# Fitting a nanobody to a PH domain-containing protein

The surface that the binder covers on this PH domain-containing protein is made of a helix, the loop after it and several neighbouring strands. Structures and changes in binding are all predictions here, not measurements.

Target sequence: MLREKELNIKPRIYKVEYILNVDGLVDEREIYFEAESNSEAIHKWVRYFHLDPYVSFVCCTEVPIQWN

Starting nanobody: EVQLVESGGGVVQPGGSLRLSCAASGFTISNYIMYWYRQAAGIERELIASIFEDGDTDYVDSVKGRFTISRDNSENTMYLQMNSLRAEDTGLYYCAKLGYYDYNSDDGDEYNKHVWGQGTLVTVSS

Numbering is sequential along each chain, not by an antibody scheme. On the target, the helix includes S39 to R47, the loop H50 to P53, and the strands E17, I19, N21, V26, E28 and V55 to C59. All mutations are in the binder, whose variable loops are CDR1, CDR2 and CDR3. Each candidate is made from and compared with the current lead, initially the starting nanobody, which has no reliable placement on the target.

## G99Y and Y101V

Is the variant with G99Y and Y101V in CDR3 a stronger binder?

Result: No, it is predicted to be weaker. A flexible glycine gains a ring while a nearby tyrosine loses one. Neither design has a dependable pose, so contacts cannot explain the decline.

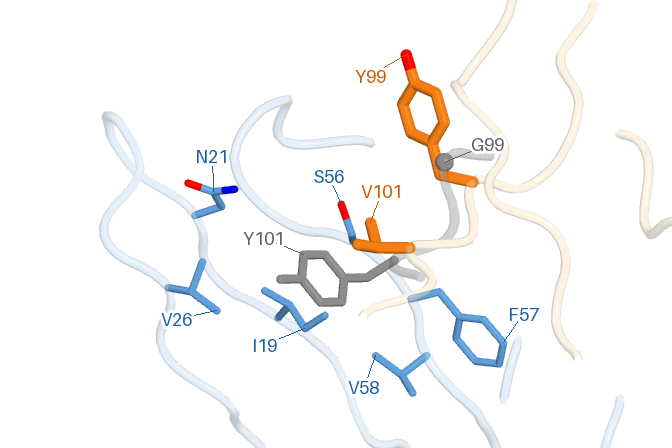
G99Y and Y101V, with old side chains gray and new ones orange, are shown beside target I19, V26, S56, F57 and V58 in blue. Only one of the repeated predictions is pictured each time, with dashes for its possible hydrogen bonds; the description keeps to bonds found in a majority of the models.

## K97V

Does K97V in CDR3 weaken or strengthen the association with the target?

Result: It weakens the modelled association. A long, positive side chain becomes short and nonpolar, but with neither design reliably placed, the cause is unclear.

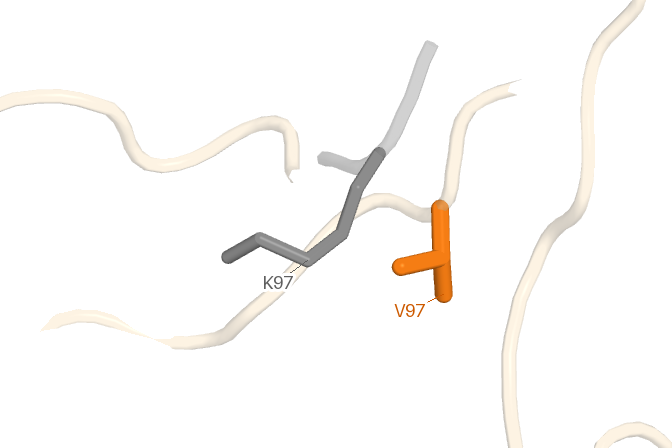
K97V is shown with no target residue near enough to draw.

## L98V

What verdict would you give L98V in CDR3?

Result: Unfavourable; predicted binding goes down. Valine is still hydrophobic but has less reach than leucine. Both poses are uncertain, so no particular contact can be blamed.

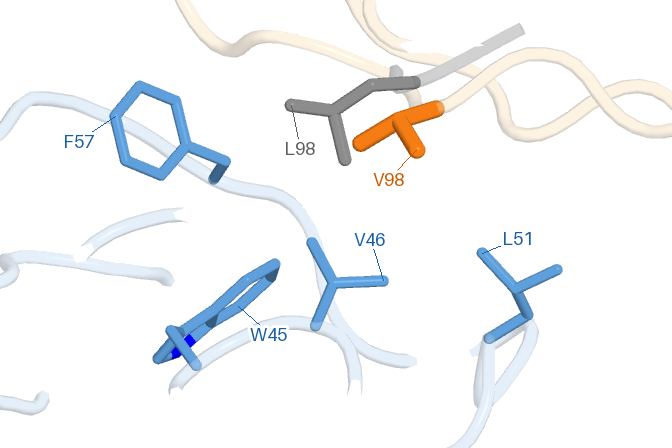
L98V is shown with target W45, V46, L51 and F57.

## Y100V

How would binding shift if CDR3 took on Y100V?

Result: It is expected to strengthen. The binder now adopts a well-defined pose, with V100 against target F57. Valine suits an extended backbone and may help this part of CDR3 settle alongside the target strand. This candidate becomes the current lead.

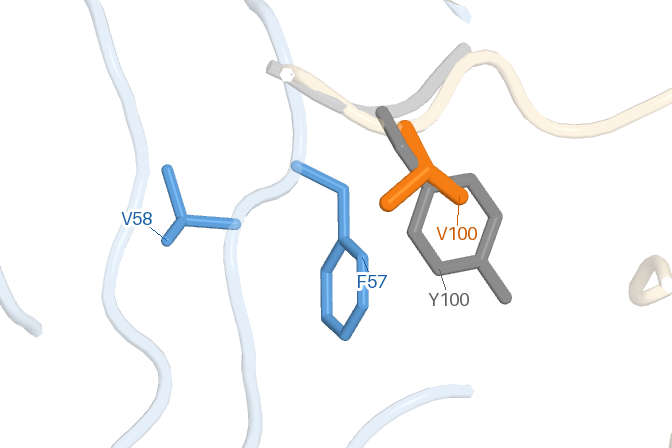
Y100V is shown with target F57 and V58.

## D56R

Does D56R in CDR2 make a stronger binder?

Result: No, it is predicted to bind about as well. Binder D56 hydrogen-bonds to target S39, whereas arginine hydrogen-bonds to target S37 and forms a salt bridge with E40. Binder L47 shifts from target H43 to R47, binder F52 trades target I42 for E40 and H43, and binder H114 loses its bond to the target D52 backbone. Gains and losses plausibly cancel, and the current lead stays.

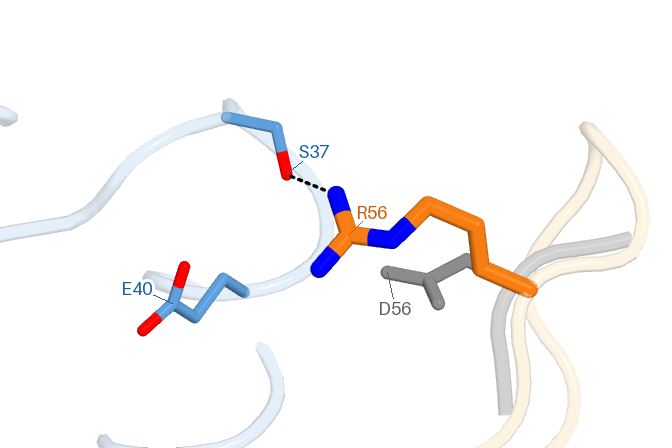
D56R is shown with target S37 and E40, the old binder laid onto the new pose.

## D58A and V100S

Do D58A in CDR2 and V100S in CDR3 weaken or strengthen the association?

Result: They weaken it greatly in the prediction. In the current lead, binder D58 rests against target H43 and binder V100 against target F57, while the candidate has no settled pose. Shortening one side chain or making the other polar could be responsible.

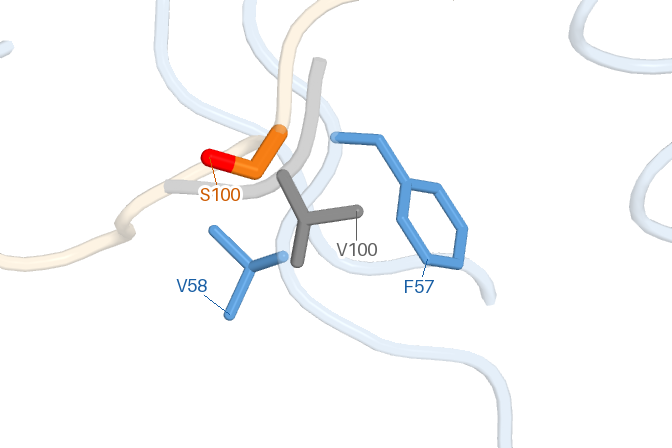
V100S is shown with target F57 and V58, the variant laid onto the earlier pose.

## F52S and L98I

What verdict would you give F52S in CDR2 with L98I in CDR3?

Result: Unfavourable; computed binding goes down. Binder F52 covers target S39 and I42, and binder L98 meets target F57, but the mutations leave the placement uncertain. Serine removes a broad nonpolar face and isoleucine moves a branch toward the backbone, so either may spoil the fit.

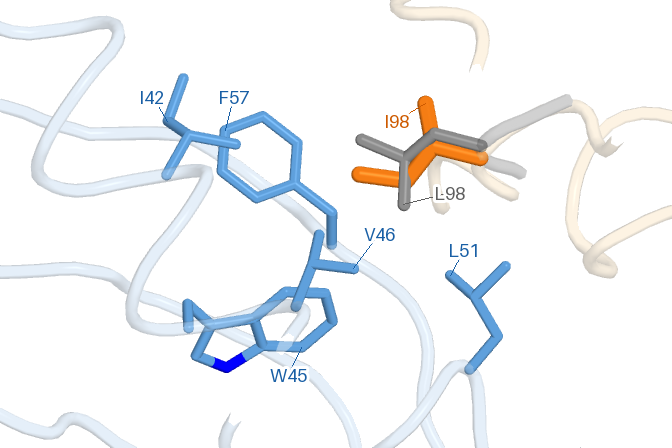
L98I is shown with target I42, W45, V46, L51 and F57.

## Y103R and N112S

How would binding shift if CDR3 took on Y103R and N112S?

Result: It is predicted to strengthen. Binder Y103 only grazes target E28, whereas R103 forms a salt bridge with target E17. Binder N112 hardly reaches target S56, whereas S112 hydrogen-bonds to it through its own backbone. A positive charge suits this acidic patch, though either mutation could supply the gain. Both enter the current lead.

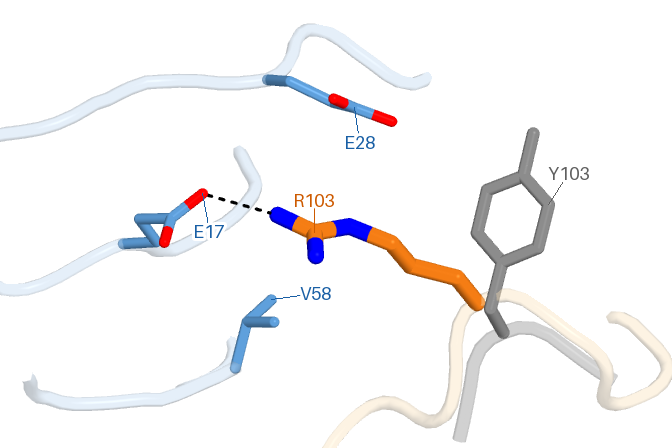
Y103R is shown with target E17, E28 and V58.

## D58F, G99R and H114N

Is the variant with D58F in CDR2 and G99R and H114N in CDR3 a stronger binder?

Result: No, it is modelled as weaker. Binder F58 extends the contact with target H43 to S39 and E40. Binder R99 keeps the backbone pairing with target F57 and adds a hydrogen bond to S56. However, binder H114 lies against target L51 and bonds to the V55 backbone, while N114 merely brushes target D52 and P53. Binder Y37, V100 and S112 also lose contacts. The losses seem to outweigh the gains, but no single mutation can be blamed.

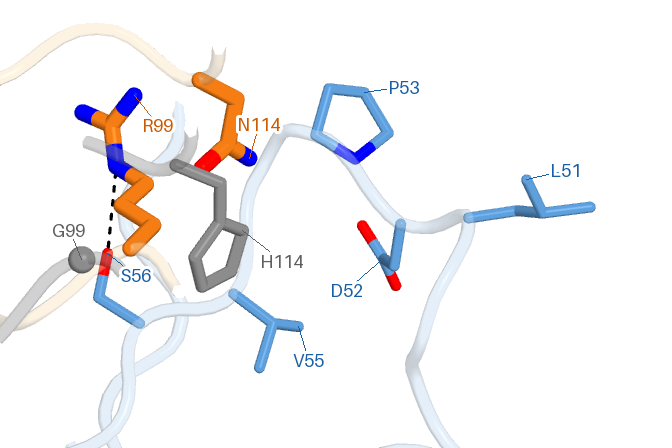
G99R and H114N are shown with target L51, D52, P53, V55 and S56.

## H114P

Does H114P in CDR3 weaken or strengthen the association?

Result: It sharply weakens the predicted association. The histidine's contacts with target L51 and V55 give way to an unresolved pose. Proline cannot donate a hydrogen bond and constrains the backbone, both of which may matter.

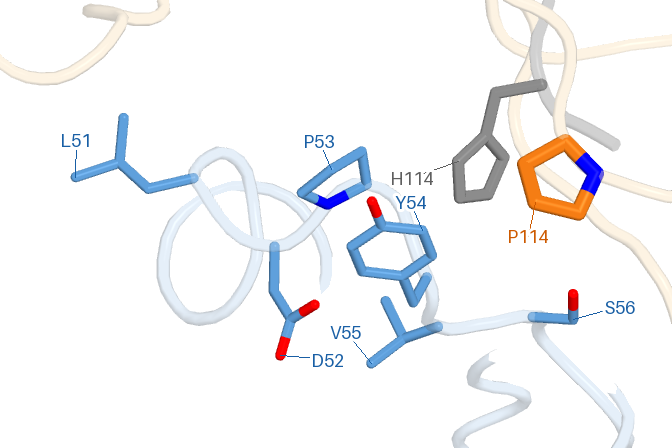
H114P is shown with target L51 through S56.

## G108Y

What verdict would you give G108Y in CDR3?

Result: Favourable; predicted binding goes up. Glycine makes no lasting contact, while tyrosine lies across target I19 and N21. Binder Y101 also gains contact with target V26, although binder V100 eases away from target F57. The ring probably helps by covering more of the strand surface. Y108 joins the current lead.

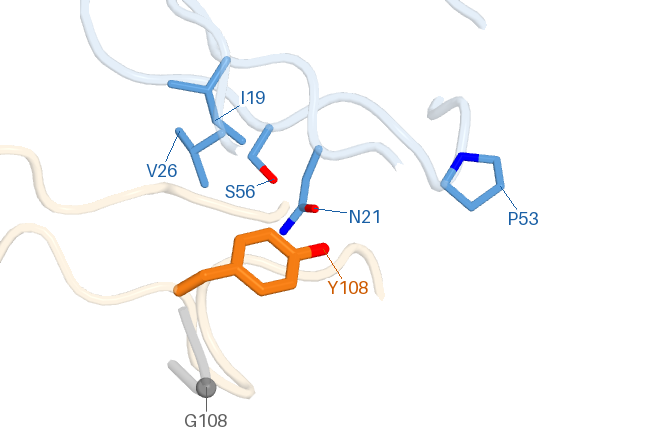
G108Y is shown with target I19, N21 and V26, the old binder laid onto the new pose.

## R103Y, Y108G and H114A

How would binding shift if CDR3 took on R103Y, Y108G and H114A?

Result: It is expected to weaken greatly. The mutations remove the charge that pairs with target E17, the ring on target I19 and N21, and the histidine that touches target L51 and bonds to the D52 and V55 backbone. No reliable pose remains, and the separate effects cannot be untangled.

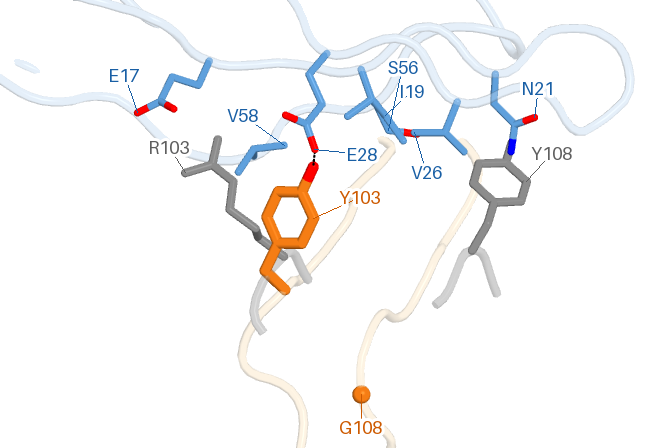
R103Y and Y108G are shown with target E17, I19, N21, E28 and V58.

## H114Y

Does H114Y in CDR3 make a stronger binder?

Result: No, it is predicted to be far weaker. The binder loses its defined placement, so an aromatic ring alone seems insufficient here. Histidine's compact shape and ring nitrogens probably let it sit on target L51 while bonding to the D52 and V55 backbone, a geometry the longer tyrosine is unlikely to match.

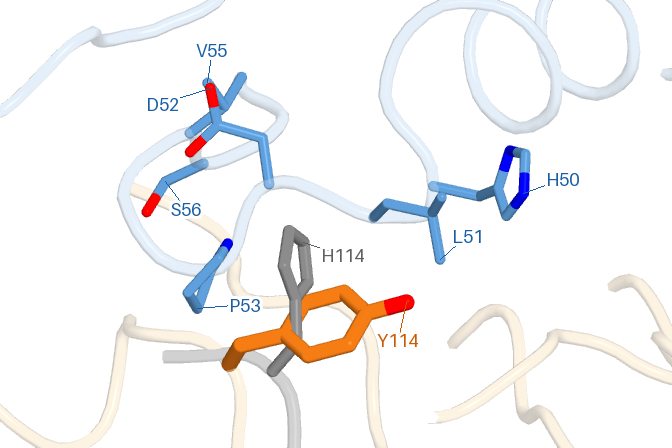
H114Y is shown with target H50, L51, D52, P53 and V55.

## Y35F, L98V and R103H

Do Y35F in CDR1 and L98V and R103H in CDR3 weaken or strengthen the association?

Result: They weaken it severely in the model. In the current lead, binder Y35 touches target V46 and L51, binder L98 touches target F57, and binder R103 pairs with target E17 while leaning on V58. The candidate cannot be placed with confidence. The missing hydroxyl, the shorter hydrophobic side chain and the mostly neutral histidine could each contribute.

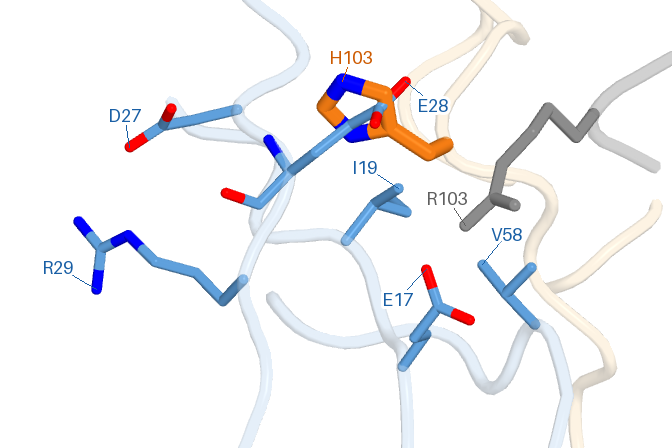
R103H is shown with target E17, I19, E28 and V58, the variant laid onto the earlier pose.

## G99F

What verdict would you give G99F in CDR3?

Result: Unfavourable; computed binding falls steeply. Binder G99 hydrogen-bonds to target F57, backbone to backbone, and with phenylalanine the pose becomes uncertain. A rigid ring may crowd this close approach. That would fit the earlier candidate containing G99Y, and also the survival of the bond with the more flexible arginine.

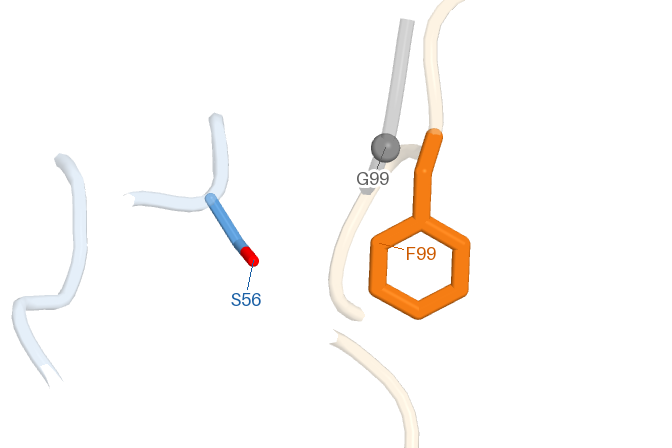
G99F is shown with target S56.

## V100L and H114P

How would binding shift if CDR3 took on V100L and H114P?

Result: It is predicted to weaken greatly. Binder L100 presses on target F57, which V100 now only skims. Binder L98 gains contact with target W45, and binder R103 a salt bridge with target E28. Binder P114 touches target L51 and P53 but lacks histidine's hydrogen bonds to the target backbone. Proline is the likelier cause, given its earlier effect alone.

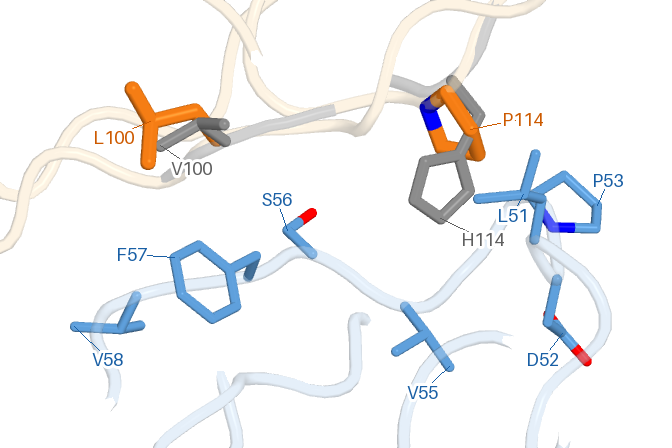
V100L and H114P are shown with target L51, D52, P53, V55, F57 and V58.

## D58F, D102N and Y111D

Is the variant with D58F in CDR2 and D102N and Y111D in CDR3 a stronger binder?

Result: Yes, it is predicted to be stronger. Binder D58 hydrogen-bonds to target H43, whereas F58 spreads over target S39, E40 and H43. Binder D56 gains a hydrogen bond to target S39 and binder L98 meets target W45, while binder L47 leaves target H43. Binder positions 102 and 111 make no persistent contact before or after. Broader packing on the helix is a plausible explanation, but D58F is never tested alone and the others may act indirectly. All three are kept.

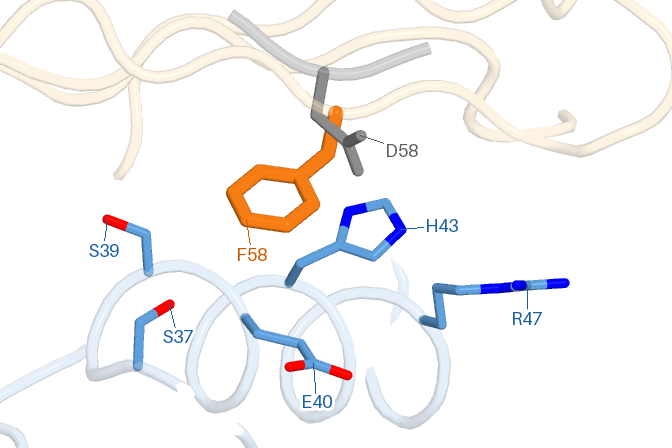
D58F is shown with target S37, S39, E40, H43 and R47.

## The final design

The last candidate is the best overall, carrying D58F, Y100V, D102N, Y103R, G108Y, Y111D and N112S. It has a confidently modelled interface and is predicted to bind far better than the start.

Final sequence: EVQLVESGGGVVQPGGSLRLSCAASGFTISNYIMYWYRQAAGIERELIASIFEDGDTFYVDSVKGRFTISRDNSENTMYLQMNSLRAEDTGLYYCAKLGVYNRNSDDYDEDSKHVWGQGTLVTVSS

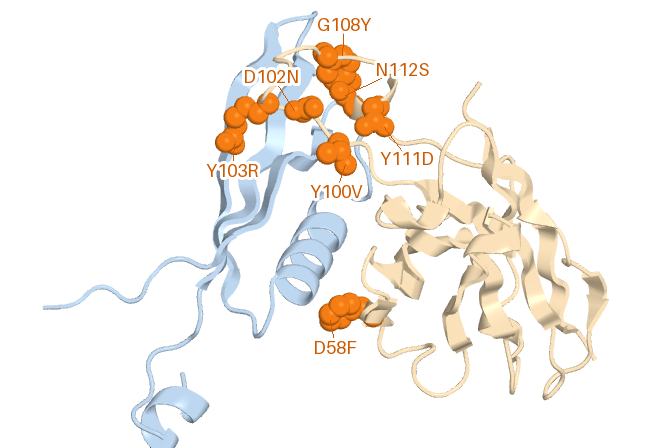
The whole final complex is shown with the target pale blue, the binder pale orange and side chains that differ from the start as orange spheres.

## What this target wants from a binder

Along the strands, the predictions favour a CDR3 that pairs with the backbone of target F57 through binder G99 and Y101, with valine preferred over tyrosine between them. They also favour an aromatic ring at binder 108 over target I19 and N21 and, as a pair, arginine at 103 near target E17 and serine at 112 beside target S56.

At the target loop, they favour histidine at binder 114, which combines packing on target L51 with hydrogen bonds to the D52 and V55 backbone. The binder's aromatic Y35, Y37 and W116 also surround that leucine. On the helix, the favoured design lays binder rings F52 and F58 over the stretch from target S39 to H43, while hydrophobic binder L98 spans target W45 and F57.

The predictions argue against replacing binder H114, putting a bulky ring at 99, or substituting valine at 97 or 98. They also caution against counting on a new salt bridge or extra packing when it costs existing hydrogen bonds to the target backbone.